The target is a DUF4312 family protein from Erysipelotrichaceae.

Target sequence: MEDRELLQEKDYEISIQSSGKSREEVYQNLFKQLRNDIHSHIEGYLVEMHVESMRLVHEEIEKFTKKFLFFFLPVEHTRFTATAVFRVRVVEILKERDN

Starting nanobody binder, numbered sequentially rather than by an antibody scheme: DVQLVESGGGLVQPGGSLRLSCAASGRTSSITWIGWFRQAPGKEREFVVAIDRNGGTADAVSLEGRFTISRDNAKNTVYLQINSLRPEDTAVYYCASVNLGSSGIISSPSTYDYWGQGTLVTVSS

In silico complex, binder last:
């Protein structure tokens, strides 16, 4: 009987889209979504993640206005949407294949 | 909708080169990535290389840099240059697109929204 290596290191490129009220918020949401979702994107159990790069692929800025009651005052609102690709290196525990 | 049409496949000698084309039509402004996959007989579809709308790339490490992707925005066309062809490169080659609203791993076929019908590359033994 020989010892088994259970750790595997893999590189992934993951494209993520998110939205927010400012460019800073969108970038934070992109990274938050990566952290929250990385487990569903990899095949094994996550041990460690190293983010090697984050590249902006697409960005949209949408502006619109809203009204206040009583003393009508237009207020401008902005929505940022961005798609970024993350290159990540993960260390993962291999999942057993079923029988 | 997006339509993708591959072309440029054929019979080639080992050590030769071939350029495949992927022509996109329809709502091409919604495309964020174009990727190339291949499927050899009896094997699963394998990721080859992809390019984003700004020219950034993602490559399969196992293919040793023999595959180069490029794009011509004016023609809405992406090219796959295959160098130093080997018999194991024989496969149907597919292009596919990732569009706005989609997220996922770029090397995973499930990330891609639209697929072409494929073009056959045969490398003689």

All structures and binding outcomes here come from computation, not from experiment.

## Arginine at 103

What does S103R do in the binder's CDR3?

It is predicted to impair binding. The arginine packs against target Q33 and forms a salt bridge with D37, but the serine's hydrogen bond to the target Q17 backbone disappears, and binder I106 leaves target S15. The new charge pair apparently does not repay these losses. The starting design remains the parent sequence, the best so far and the basis for the next variant.

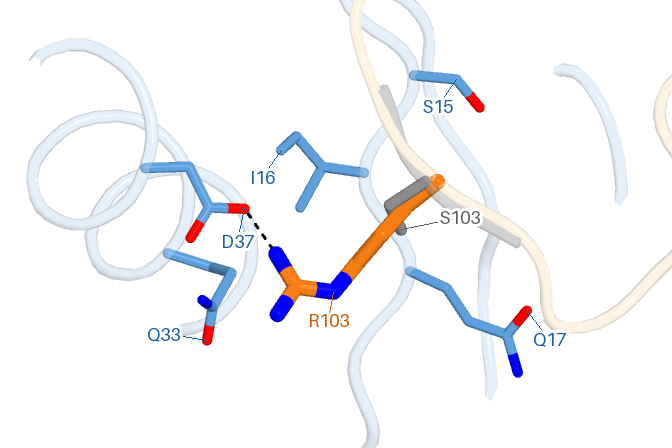
S103R is shown near target Q17, Q33 and D37, with the old side chain gray, the new one orange and target residues blue. These views use one predicted model apiece and draw its polar contacts as dashes; the description keeps to bonds found in a majority of the models.

## Arginine at 106

How does I106R, further along CDR3, fare?

It ranks far worse and is dropped. The isoleucine pairs backbone to backbone with target E13 and rests against E13 and S15, while the variant cannot be placed reliably. A long, charged side chain may fit poorly so close to the target strand.

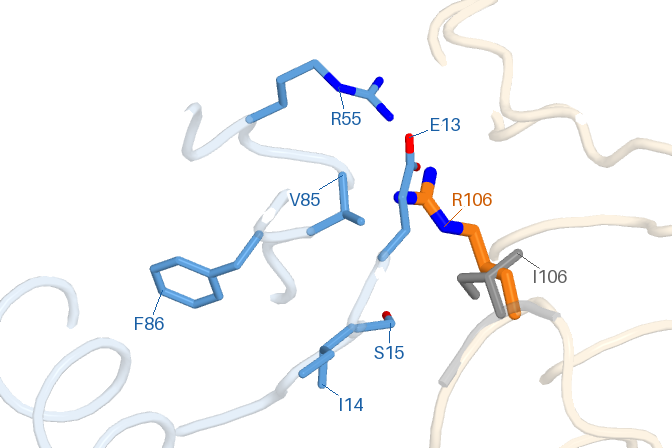
I106R is laid onto the parent pose beside target E13, S15 and V85.

## Alanine at 106

What about a smaller residue there, with I106A?

This variant is also predicted to bind far worse, and it has no dependable pose. Alanine could in principle keep the backbone bond to target E13, so the isoleucine's packing against E13 and S15 probably matters too. I106 stays.

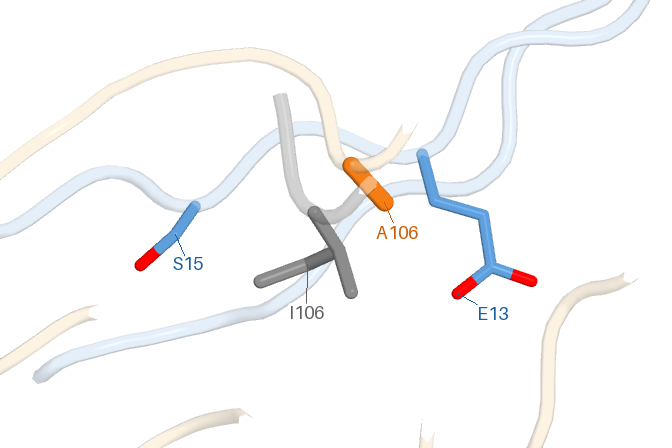
I106A is shown with target E13 and S15.

## Tryptophan at 53

What happens with R53W in CDR2?

It is expected to reduce affinity greatly and is discarded. The arginine lies against target V57 and H58 and hydrogen-bonds to H58. A rigid ring may be unable to copy that arrangement, though the variant yields no trustworthy pose to confirm this.

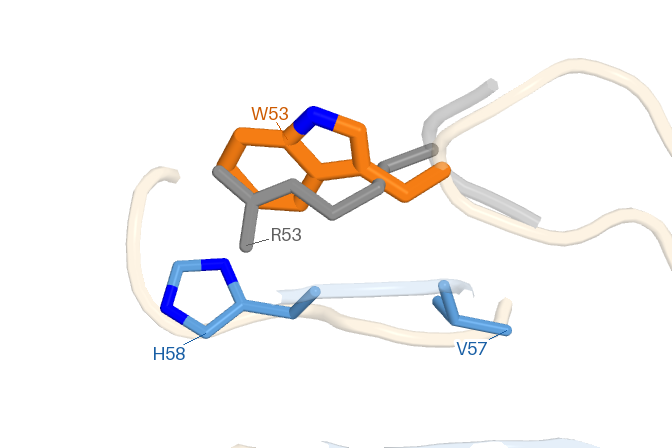
R53W is shown with target V57 and H58.

## Asparagine at 31

How does I31N in CDR1 affect the design?

It is predicted to improve binding and joins the parent sequence. The isoleucine has no stable contact, and the asparagine only grazes target S15, Q17 and T83, but the pose shifts. Binder W33 gains packing with target S15, binder N54 with target H58, and the backbone of binder T57 bonds to target R55. Meanwhile, binder D52 loses its salt bridge to target R55, and binder R53 and N54 lose contacts with target V57. A polar residue may suit these polar neighbours, but the benefit could equally come from the repositioning.

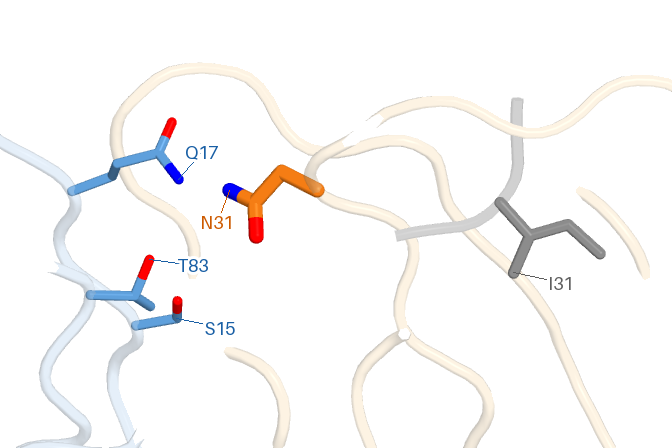
I31N is shown near target S15, Q17 and T83, with the old binder laid onto the new pose.

## Leucine at 52, tyrosine at 54

What comes of combining D52L and N54Y in CDR2?

The pair is expected to enhance affinity, and both are carried forward. Binder D52 now only brushes target V57, whereas leucine packs against target H58 and T83. At 54, the asparagine's packing and hydrogen bond with H58 give way to a bond from the tyrosine's backbone. Target V57 gains packing from binder W33 and a backbone pairing with binder G56, although binder A58 leaves target E13. Replacing a charge that has lost its partner with a hydrophobic group is a plausible gain, but neither substitution is tested alone.

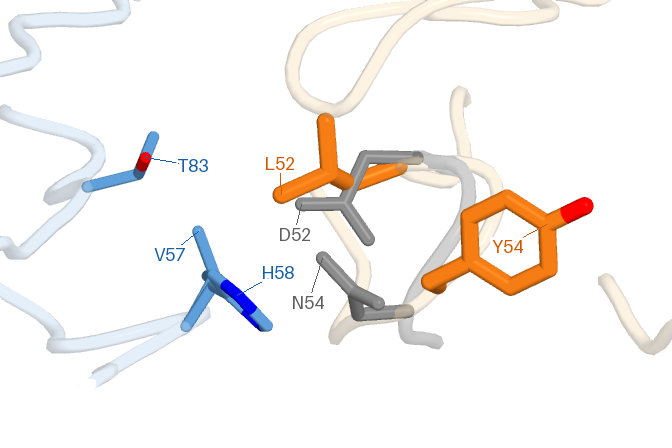
D52L and N54Y are shown with target V57, H58 and T83.

## Arginine at 103, tyrosine at 107

How does CDR3 respond to S103R with S107Y?

The variant ranks far worse, leaving the parent sequence unchanged. Binder S103 by now hydrogen-bonds to target D37 and H41, and binder S107 holds target E13 through both backbone and side chain. With the bulky replacements, no reliable pose emerges. Crowding is a possible cause, but the two effects cannot be separated.

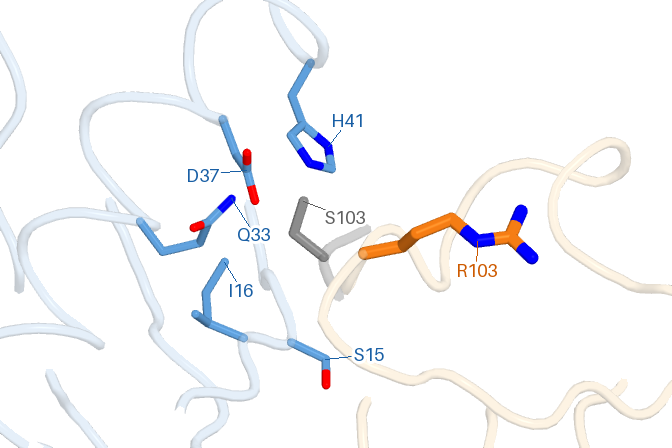
S103R is shown near target Q33, D37 and H41.

## Methionine at 106

What does the hydrophobic swap I106M do?

It is predicted to be very harmful and is rejected. Isoleucine pairs with the target E13 backbone and packs against E13 and V85; methionine pairs and packs with S15 instead. Binder D59 also loses its hydrogen bond and salt bridge to target R87, and binder I105 leaves target I42. Together with the arginine and alanine results, this suggests that isoleucine's branched shape matters beyond its hydrophobicity.

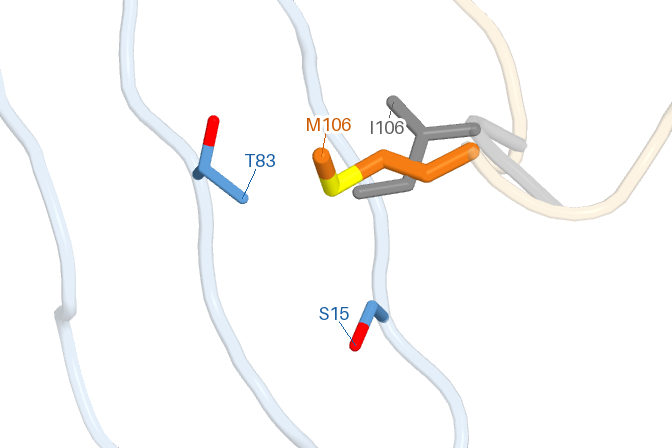
I106M is shown near target S15 and T83, with the old binder laid onto the new pose.

## Isoleucine at 102

Where does S102I in CDR3 leave the design?

It is predicted to be harmless, ranking about the same, and is not adopted. Backbone pairing with target Q17 survives, and packing against target Q33 replaces a hydrogen bond to it, while binder N31 loses its packing with Q17. The exchange appears roughly even.

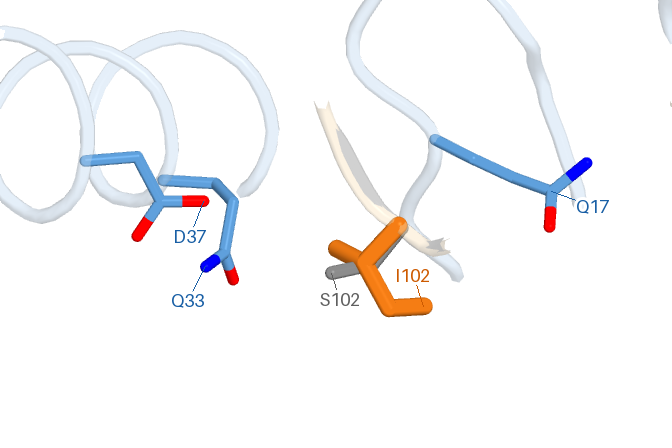
S102I is shown with target Q17, Q33 and D37.

## Phenylalanine at 55, arginine at 103

What if G55F in CDR2 accompanies S103R?

The combination is predicted to bind far worse and is set aside. Glycine scarcely reaches target V57, while phenylalanine lies against target H58. The arginine trades the serine's hydrogen bonds for a salt bridge to target D37, a bond to Q33 and wider packing, and binder V61 meets target E13. However, binder Y54, G56 and T57 lose their backbone bonds to target H58, V57 and R55. Those losses may outweigh the added side-chain contacts.

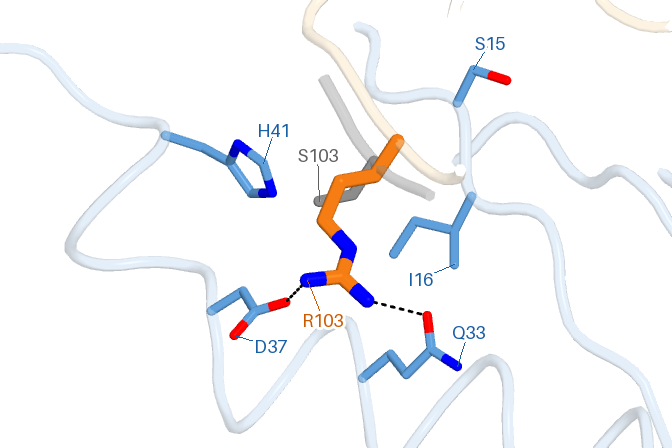
S103R is shown among target I16, Q33, D37 and H41.

## Arginine at 55, leucine at 108

How do G55R and S108L perform together?

They are predicted to be helpful, and both enter the parent sequence. The binder's new R55 packs against target H58 and forms a salt bridge with E60, contacts that glycine lacks. In CDR3, leucine reaches target Y12 and E43, where serine has no lasting contact. The same CDR2 backbone bonds vanish as in the previous variant, but here binder T57 forms a new backbone pairing with target V57. Either substitution, or both, could supply the gain.

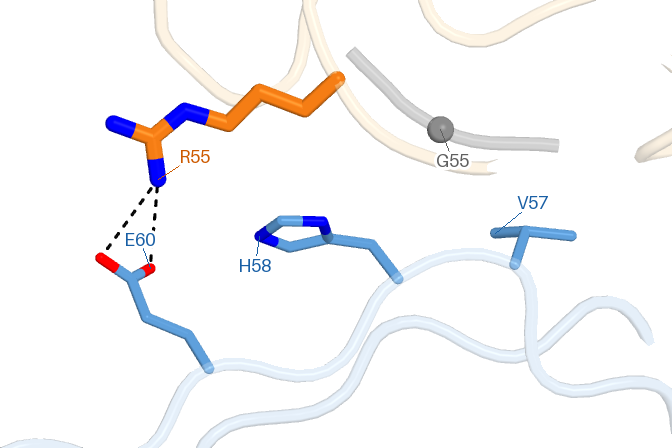
G55R is shown with target V57, H58 and E60.

## Threonine at 102, asparagine at 106

What is the effect of S102T with I106N?

The pair is expected to reduce affinity sharply and is not kept. Binder S102 bonds to target Q17 and Q33, and binder I106 covers target E13 and V85, but the variant has no credible pose. Given the earlier results at 106, the polar asparagine is the likelier cause, though it is not isolated.

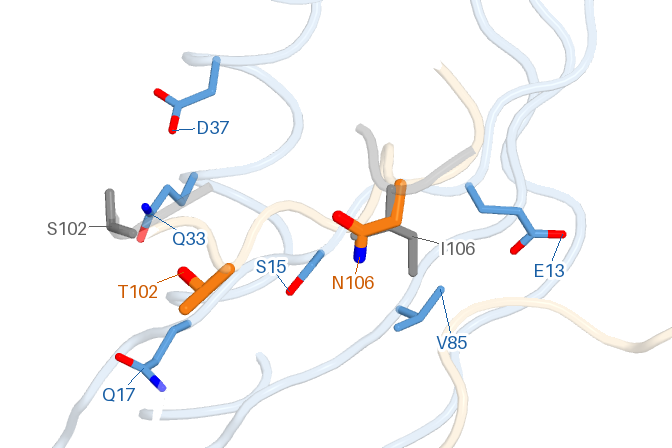
S102T and I106N are laid onto the parent pose near target E13, Q17, Q33 and V85.

## Valine at 55

What changes with R55V in the binder?

Predicted binding is about the same, so the parent sequence keeps arginine. Valine gives up the salt bridge to target E60 but still packs against H58, and binder L52 gains contact with target V57. The salt bridge therefore seems dispensable.

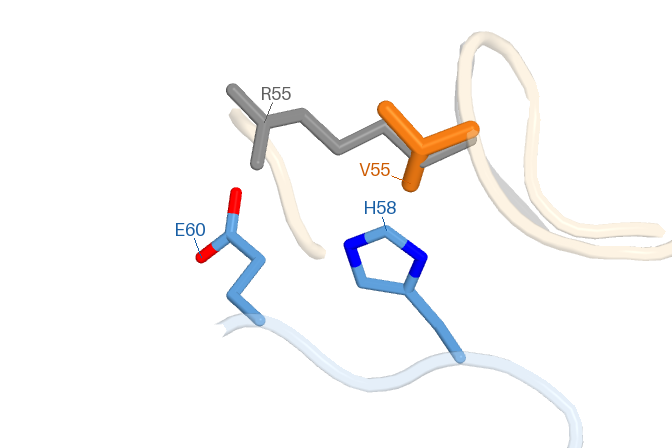
Binder R55V is shown with target H58 and E60.

## Glycines at 103 and 108

What follows from removing two side chains with S103G and L108G?

The variant ranks far worse and is dropped. Binder G103 only skims the target, without the serine's hydrogen bonds to target D37 and H41. G108 loses the leucine's packing against target Y12 and E43, and binder I105 leaves target I42. Both lost contacts and a floppier loop could contribute.

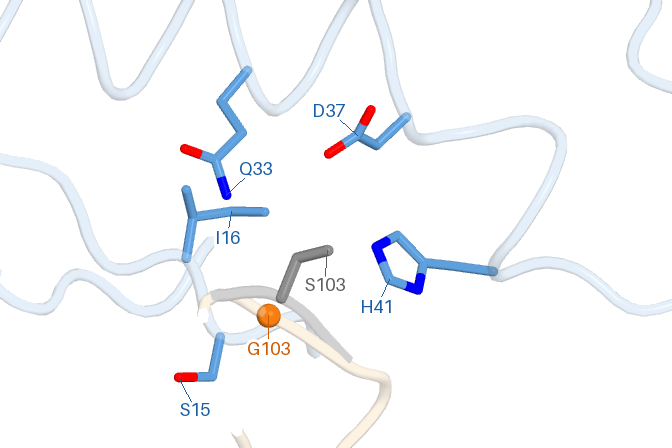
S103G is shown near target Q33, D37 and H41.

## Glutamine at 33, lysine at 107

How does the binder fare with W33Q in CDR1 and S107K in CDR3?

It is predicted to bind far worse, so neither is retained. The tryptophan spans target S15, V57 and V85, and the serine bonds to target E13. Glutamine lacks the broad ring and lysine is much longer than serine, but without a reliable pose either explanation is tentative.

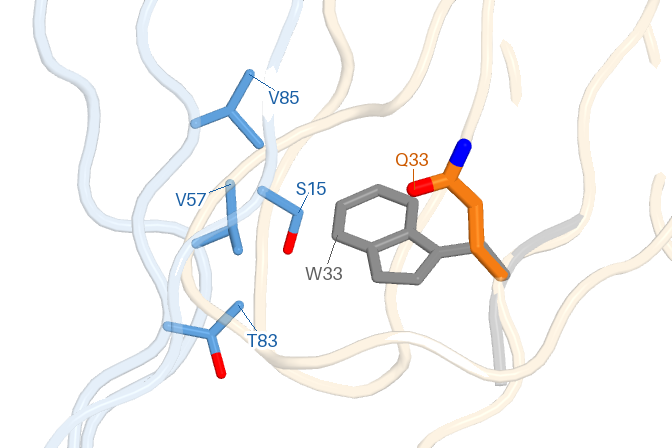
W33Q is laid onto the parent pose beside target S15, V57, T83 and V85.

## Asparagines at 102 and 103

What do the polar substitutions S102N and S103N do?

Together they are predicted to impair binding severely, and both serines stay. Binder N102 keeps its backbone pairing with target Q17 but loses the bonds to target Q33. Binder N103 still bonds to target D37 and now packs against I16 rather than D37, but loses the bond to H41. The short hydroxyls may fit better, although these modest changes only partly explain so large a drop.

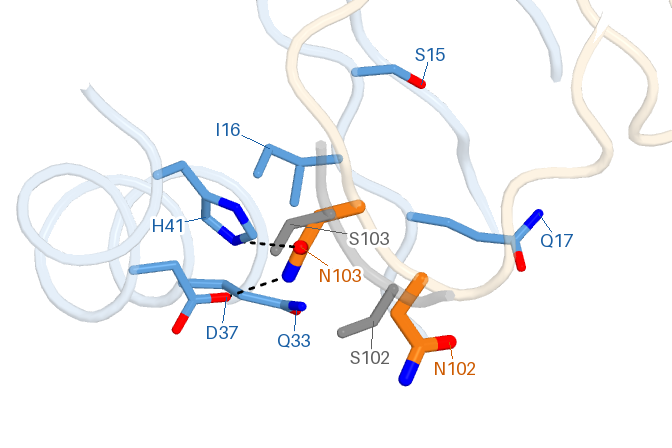
S102N and S103N are shown near target Q17, Q33, D37 and H41.

## Threonine at 31, methionine at 102

How does N31T with S102M compare with the parent sequence?

It ranks far worse and is discarded. Threonine loses the asparagine's light contacts, and methionine merely grazes the target strand, without the serine's bonds to target Q17 and Q33. Binder Y54 and S103 gain some packing, but binder R55 leaves target H58, and the bonds from binder T57 to target V57 and binder S103 to target D37 break. Losing the Q17 backbone pairing, which the harmless S102I preserves, may be part of the cost.

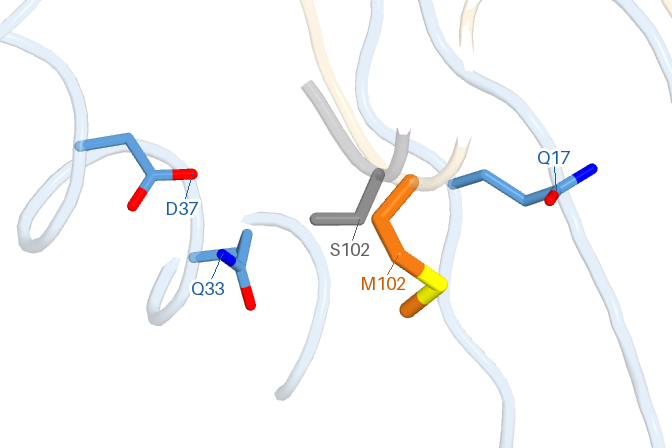
S102M is shown with target Q17, Q33 and D37.

## What the target asks of a binder

The best design carries I31N, D52L, N54Y, G55R and S108L. It is predicted to bind far better than the start, with a confidently modelled interface.

Final sequence: DVQLVESGGGLVQPGGSLRLSCAASGRTSSNTWIGWFRQAPGKEREFVVAILRYRGTADAVSLEGRFTISRDNAKNTVYLQINSLRPEDTAVYYCASVNLGSSGIISLPSTYDYWGQGTLVTVSS

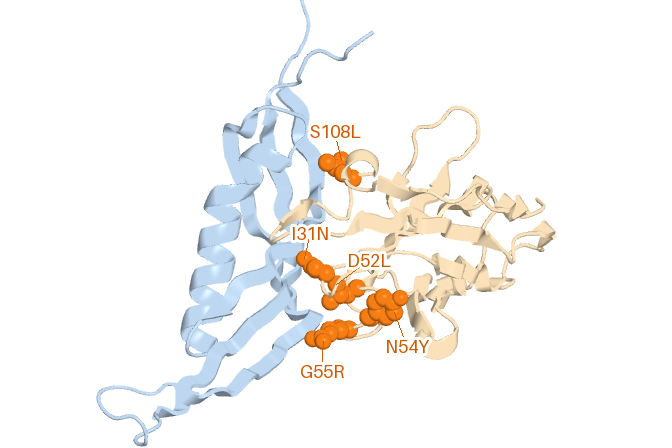
The final complex shows the target in pale blue and the binder in pale orange, with side chains that differ from the start as orange spheres.

The predictions favor a CDR3 whose backbone pairs with the target strand at E13, S15 and Q17. Along this loop they favor small hydroxyl side chains at 103 and probably 107, serine or isoleucine at 102, and isoleucine specifically at 106. Hydrophobic binder I105 covers target Y12, I14, H41 and I42, with binder L108 extending the patch to target E43.

Outside CDR3, the favored design has aromatic W33 across target S15, V57 and V85, polar N31 at the edge, and framework V61 against target E13 and V85. CDR2 keeps R53, pairs its backbone with target V57, and accepts arginine or valine at 55 against target H58.

The predictions argue against replacing binder I106, enlarging S103, stripping CDR3 side chains down to glycine, or adding a salt bridge while giving up backbone hydrogen bonds that nothing replaces.